Interviewer: The target is dynein light chain: MAEDLKVVIKSVDMGEEMQSEAIEVTTQAVKQSVQEKDMAAHIKREFDKKYQPTWHCIVGKSFGSYVTHETKHFIYFYIGNLAVLLFKSG

The starting binder is a nanobody: QVQLAESGGGLVQAGGSLRLSCAASGRAENLIIMGWFRQAPGKERDFVAGILIRSGYTYYADSVKGRFTITRDNYKNTLYLQMDSLKPEDTAVYYCKGSSYRAGSGRIEDVWGQGTLVTVSS

Modelled complex:
Amino acid sequence: MAEDLKVVIKSVDMGEEMQSEAIEVTTQAVKQSVQEKDMAAHIKREFDKKYQPTWHCIVGKSFGSYVTHETKHFIYFYIGNLAVLLFKSG
Amino acid sequence: QVQLAESGGGLVQAGGSLRLSCAASGRAENLIIMGWFRQAPGKERDFVAGILIRSGYTYYADSVKGRFTITRDNYKNTLYLQMDSLKPEDTAVYYCKGSSYRAGSGRIEDVWGQGTLVTVSS
């Protein structure tokens, strides 16, 4: 049982309520999914439902990224050994 | 700190229904996920159902889908598990679990209730 997960926010441009939702949805995704692709899909779909399309999500241990995002709709954080990039672009 | 207290367990006949409750106290505002797990004698503790606190999204183990319903009362900080169409295989100690995250703490922490026994007789 993974009792505790370390959470480190690396970069954020997002309101506090939305940040909390990102952490909540991601925590569930990590605890219930085996593959990083499935985690990303779940997180993206939940955010599209709650905060309107179009969200993008990347989950992995190591990746480079360079993205453009809507103001107040970007978070990049670690949960355990996984990096999570979540942003809205449209 | 968050404390969890289960209630509502008991003896019920197969095909019957039972509703479990889990009262959250202390810093319950830090809860982000709550759920139910169960442990049958000689078995490992298995996931049953969960709910995301902010969104209300619910998810279930395949073995209980369509029979069990997880809900939460925000006013009472109380989690419920409605168990319908109970089978002898559902006999177990049921545990409430919460995952909490406090801003600035840097970690997600799990907390467990004490458990409540459900016995389903044939």

Where does it sit?

Designer: Against a target helix that includes E24, T27, Q28 and K31, with CDR3 reaching the strand around target V7. Numbering is sequential along each chain. All structures and binding outcomes here are computed, not measured.

Interviewer: What does L52F do? This CDR2 leucine packs against target E24, V25 and Q28.

Designer: It gives a poorer predicted binder than the start. No reliable pose emerges; the ring may be too bulky against the helix.

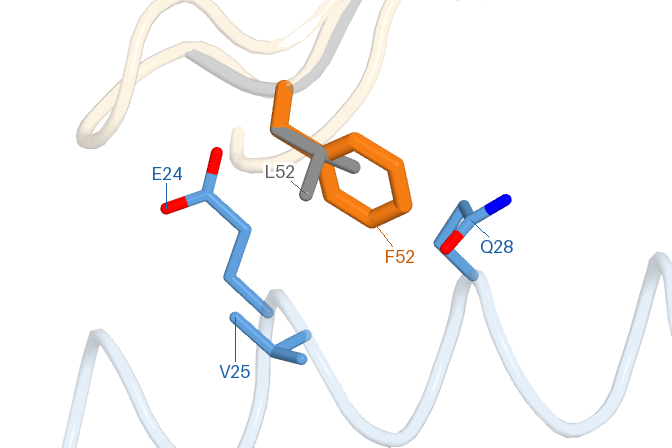
L52F beside target E24, V25 and Q28, with the old side chain gray, the new one orange and target residues blue. Dashes in these pictures mark polar contacts in a single prediction; the text goes by what most predictions agree on, which may be fewer bonds.

Interviewer: And D110Y in CDR3? The aspartate touches target E3 and forms a salt bridge with target K31.

Designer: That is a far poorer predicted binder, with an uncertain placement. Removing the lysine's charge partner is a plausible cause.

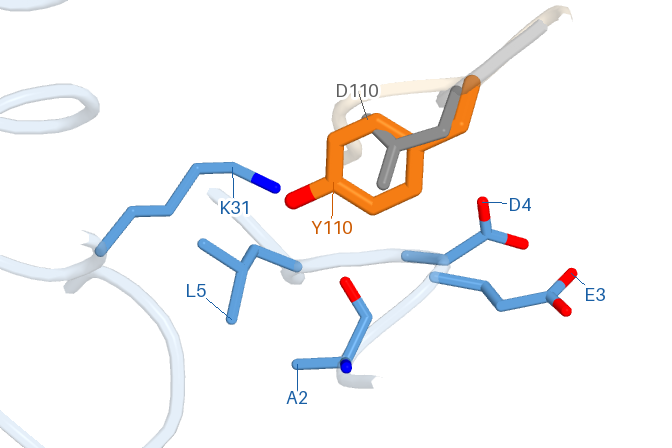
D110Y near target E3, D4 and K31.

Interviewer: What about R54Y, G106W and D110F together? Binder R54 lies against target S20, E21 and E24, G106 makes a backbone hydrogen bond with target V7, and D110 pairs with target K31.

Designer: The design is a far poorer predicted binder and has no dependable pose. Two charges disappear as three large rings arrive, so no single substitution can be blamed.

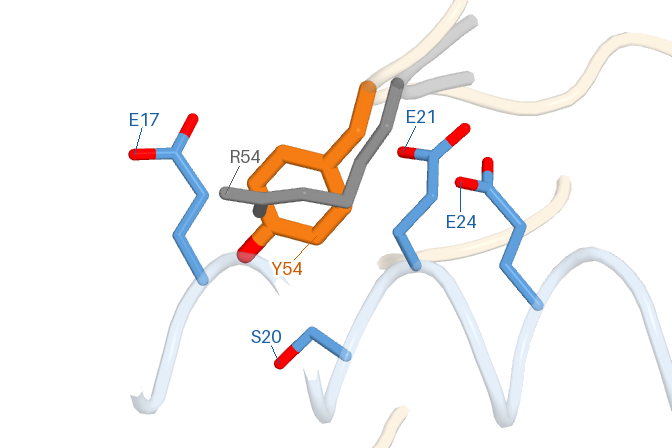
R54Y near target S20, E21 and E24.

Interviewer: How does L52Y fare, replacing the leucine against target E24, V25 and Q28?

Designer: It makes a far poorer predicted binder, without a settled pose. As with phenylalanine, there may be too little room for a ring.

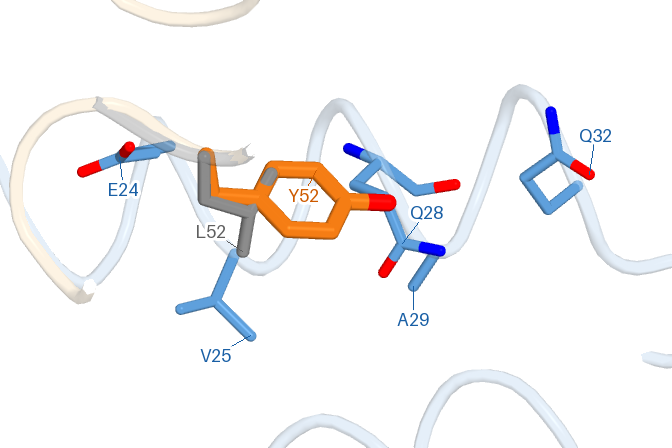
L52Y beside target E24, V25 and Q28.

Interviewer: In CDR1, I33 rests on target T27 and Q28. What does I33E bring?

Designer: A far better predicted binder, which becomes the running best. The glutamate forms a salt bridge with target K31 and hydrogen-bonds to the backbone of target M1. The pose shifts: binder F37 and F47 reach target M1, while binder Y59 leaves target Q28 and Q32. The new charge pair probably anchors this arrangement.

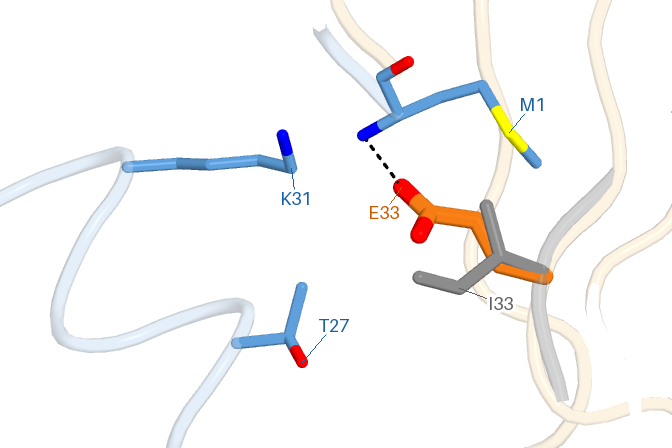
I33E with target M1, T27 and K31.

Interviewer: In that pose, binder L52 touches target E24, T27 and Q28. What about L52V?

Designer: This is a poorer predicted binder than the running best. Valine no longer reaches target T27, and binder S55 loses its hydrogen bonds to target E24, although binder R54 gains a salt bridge there. Leucine's length seems to suit this spot.

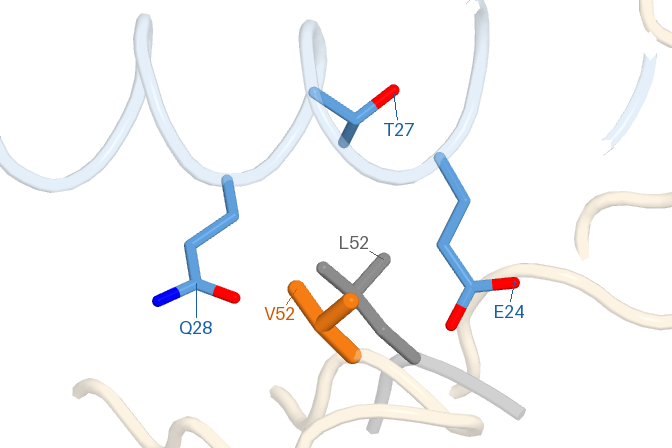
L52V beside target E24, T27 and Q28.

Interviewer: Take E33G, S99L and A103S together. Binder E33 holds target K31 and M1; in CDR3, S99 grazes target M1 and A103 touches target E16.

Designer: They yield a far poorer predicted binder that cannot be placed reliably. Losing the salt bridge is a likely contributor, but the substitutions aren't separated.

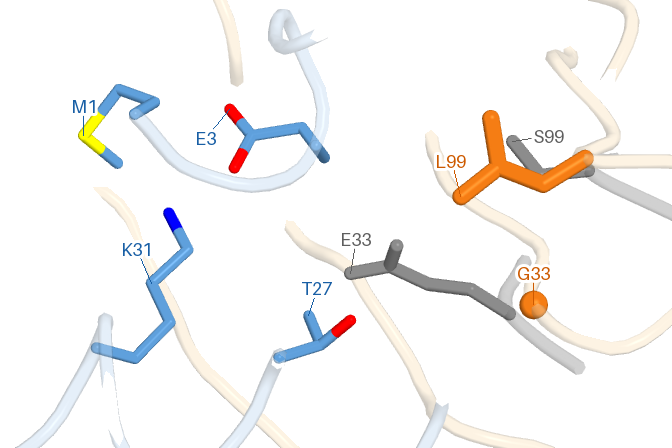
E33G and S99L near target M1, E3, T27 and K31.

Interviewer: And G35D, Y59G and Y101R? Binder G35 brushes target M1, Y59 hydrogen-bonds to target M1 and K31, and Y101 covers target I9, Q19 and I23.

Designer: The result is a far poorer predicted binder, its pose unresolved. Removing two interface tyrosines may cost too much packing, though the added aspartate could also matter.

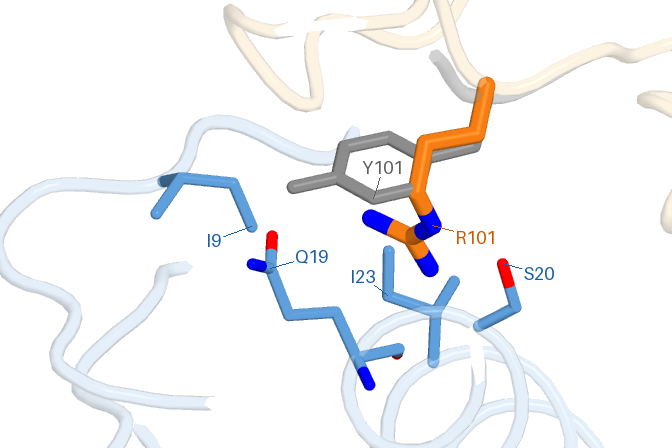
Y101R near target I9, Q19 and I23.

Interviewer: What does E33L do to the position that contacts target K31 and M1?

Designer: It leaves a poorer predicted binder. The pose shifts, leucine settles on target T27 and Q28 as isoleucine did, and binder F37 and F47 lose target M1. That suggests glutamate's charge offers more here than hydrophobic packing.

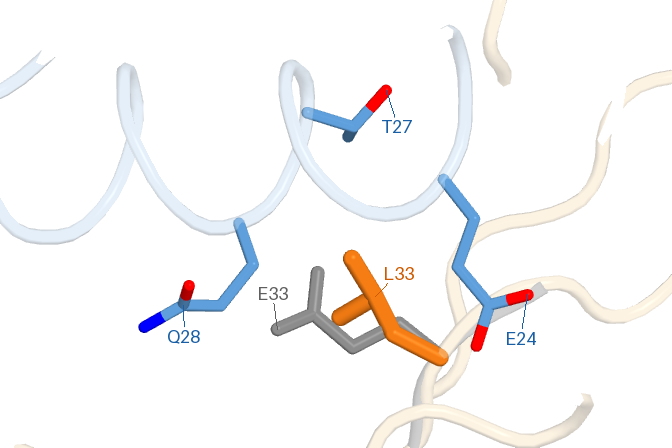
E33L beside target E24, T27 and Q28.

Interviewer: What about Y101R alone? The CDR3 tyrosine covers target I9, Q19 and I23, hydrogen-bonding to the glutamine.

Designer: Alone, it makes a poorer predicted binder. Arginine gains a salt bridge with target E16 and hydrogen-bonds to target Q19 and S20, but abandons both isoleucines. The polar contacts apparently don't repay the lost hydrophobic cover.

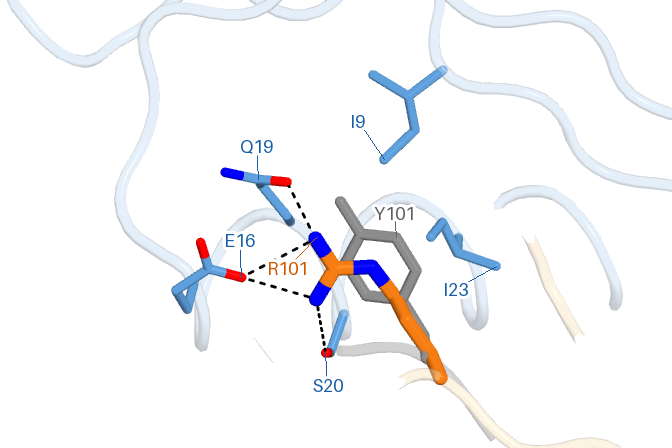
Y101R among target I9, E16, Q19, S20 and I23.

Interviewer: How do R54Q, Y59E and A103R combine? Binder R54 forms salt bridges with target E17 and E21, Y59 contacts target M1 and K31, and A103 touches target E16.

Designer: Into a far poorer predicted binder, with no trustworthy pose. Glutamine cannot keep those salt bridges, which may contribute, but the other substitutions confound that reading.

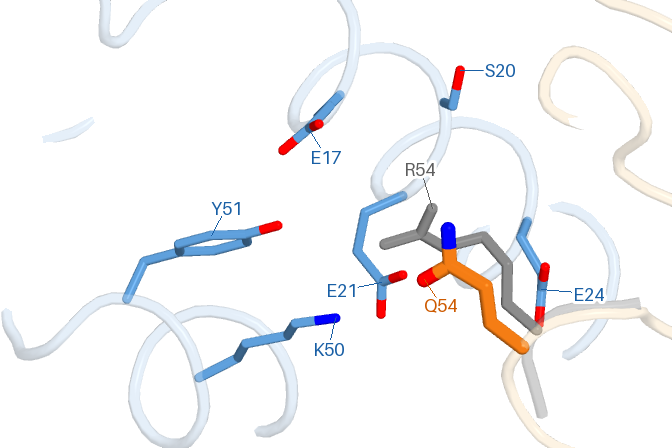
R54Q near target E17, E21 and E24.

Interviewer: In CDR3, I108 packs against target V7 and I23. What happens with I108T?

Designer: It is a better predicted binder and is carried forward. Threonine still touches target V7, and now both its backbone and its hydroxyl hydrogen-bond to that residue's backbone. A small, branched polar side chain probably suits the strand's exposed edge.

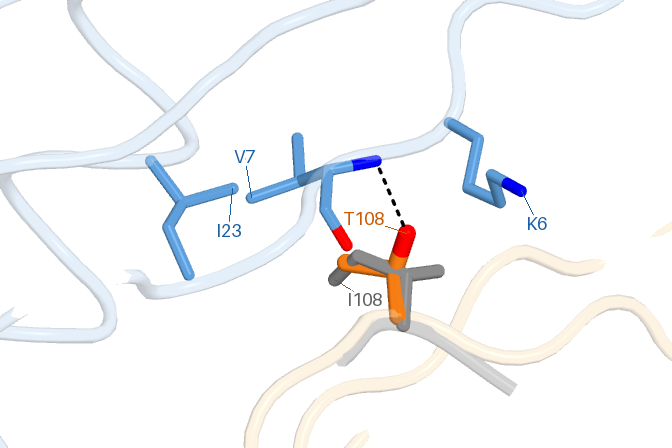
I108T beside target K6, V7 and I23.

Interviewer: What of I53K, Y101V and G106Y? Binder I53 grazes target E24, Y101 covers target I9, Q19 and I23, and G106 pairs with the backbone of target I9.

Designer: Together they give a far poorer predicted binder. Lysine scarcely reaches target E24 and the new tyrosine keeps the backbone bond, but valine retains only target I23. Binder Y59 also loses its hydrogen bond to target K31. The smaller side chain at 101 is a suspect, though not isolated.

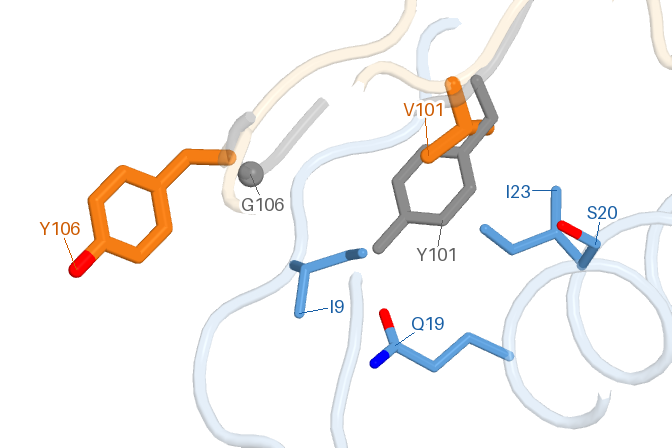
Y101V and G106Y near target I9, Q19 and I23.

Interviewer: And L52R, where leucine meets target E24, T27 and Q28?

Designer: A far poorer predicted binder results, with no clear pose. Despite the nearby glutamate, arginine seems ill suited to a spot that favors a medium-sized aliphatic side chain.

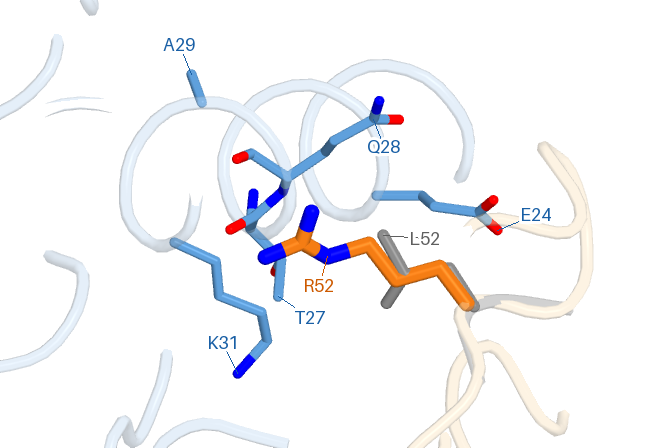
L52R beside target E24, T27, Q28 and K31.

Interviewer: In CDR2, Y57 leans on target Q28. What does Y57R change?

Designer: It is about as good a predicted binder as the running best, and isn't kept. Arginine preserves that contact, so the ring seems dispensable. Elsewhere, binder T108 gains target I23, while binder S55 and Y59 each lose a hydrogen bond.

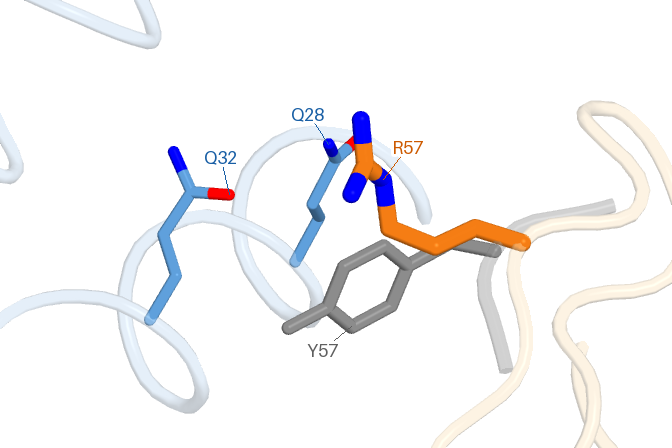
Y57R near target Q28 and Q32.

Interviewer: And I53V, at the CDR2 residue that only grazes target E24?

Designer: The design is neither a better nor a poorer predicted binder, so isoleucine stays. Valine makes the same faint contact, suggesting this side chain contributes little.

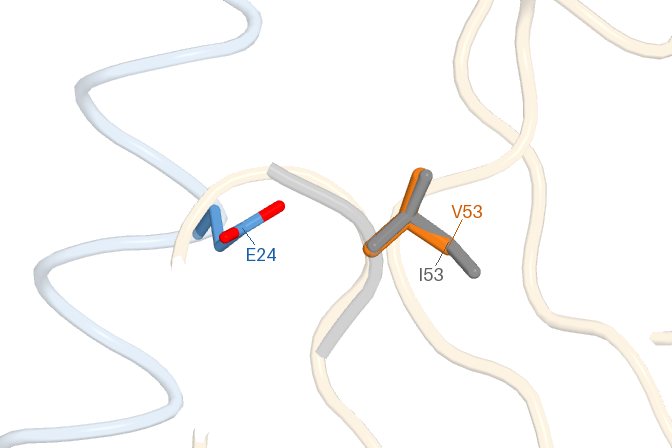
I53V near target E24.

Interviewer: What about Y57R, S99F and A103P together? Binder Y57 touches target Q28, S99 brushes target M1, and A103 meets target E16.

Designer: They produce a better predicted binder, and all are kept. Phenylalanine reaches target L5, while arginine and proline maintain their predecessors' contacts. Binder T108 gains target I23, though binder R54 loses its salt bridge with target E21. Since Y57R alone changes little, new hydrophobic packing or a stiffer CDR3 may help, but neither is isolated.

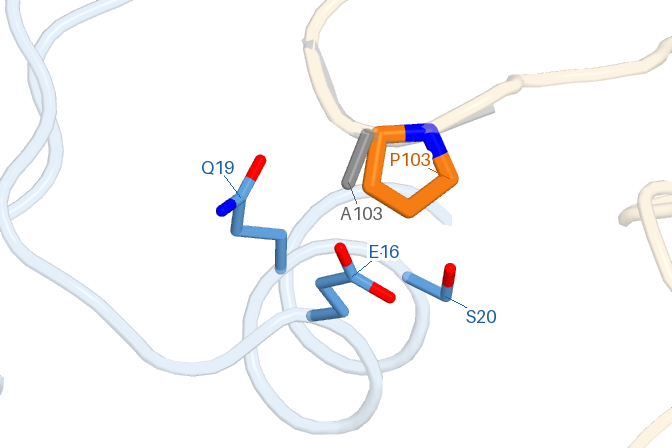
A103P near target E16, Q19 and S20.

Interviewer: Which design is best overall?

Designer: That last one, carrying I33E, Y57R, S99F, A103P and I108T. It is a far better predicted binder than the start, with a confidently modelled interface: QVQLAESGGGLVQAGGSLRLSCAASGRAENLIEMGWFRQAPGKERDFVAGILIRSGRTYYADSVKGRFTITRDNYKNTLYLQMDSLKPEDTAVYYCKGFSYRPGSGRTEDVWGQGTLVTVSS

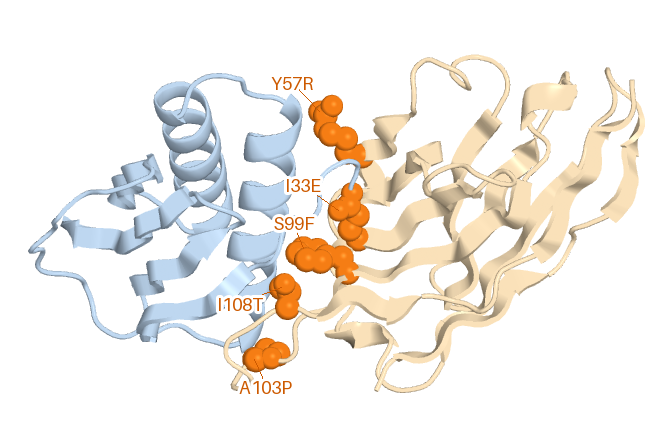
The final complex, with the target pale blue, the binder pale orange and side chains that differ from the start as orange spheres.

Interviewer: So what does this target want from a binder?

Designer: Along the helix, the predictions favor glutamate at binder position 33 to pair with target K31, and leucine at 52 against target E24 and Q28. Binder R54 and S55 supply polar contacts to target E17 and E24.

In CDR3, they favor tyrosine at 101 across target I9, Q19 and I23, and threonine at 108 bonding to the backbone of target V7, while binder G106 pairs with target I9. Phenylalanine at 99 and proline at 103 are supported only in combination. Positions 53 and 57 look more tolerant.

They disfavor rings, arginine or valine at 52, hydrophobic replacements for the glutamate at 33, and trading the tyrosine's packing at 101 for charge. Tyrosine at 110 is also disfavored, at least in the starting pose.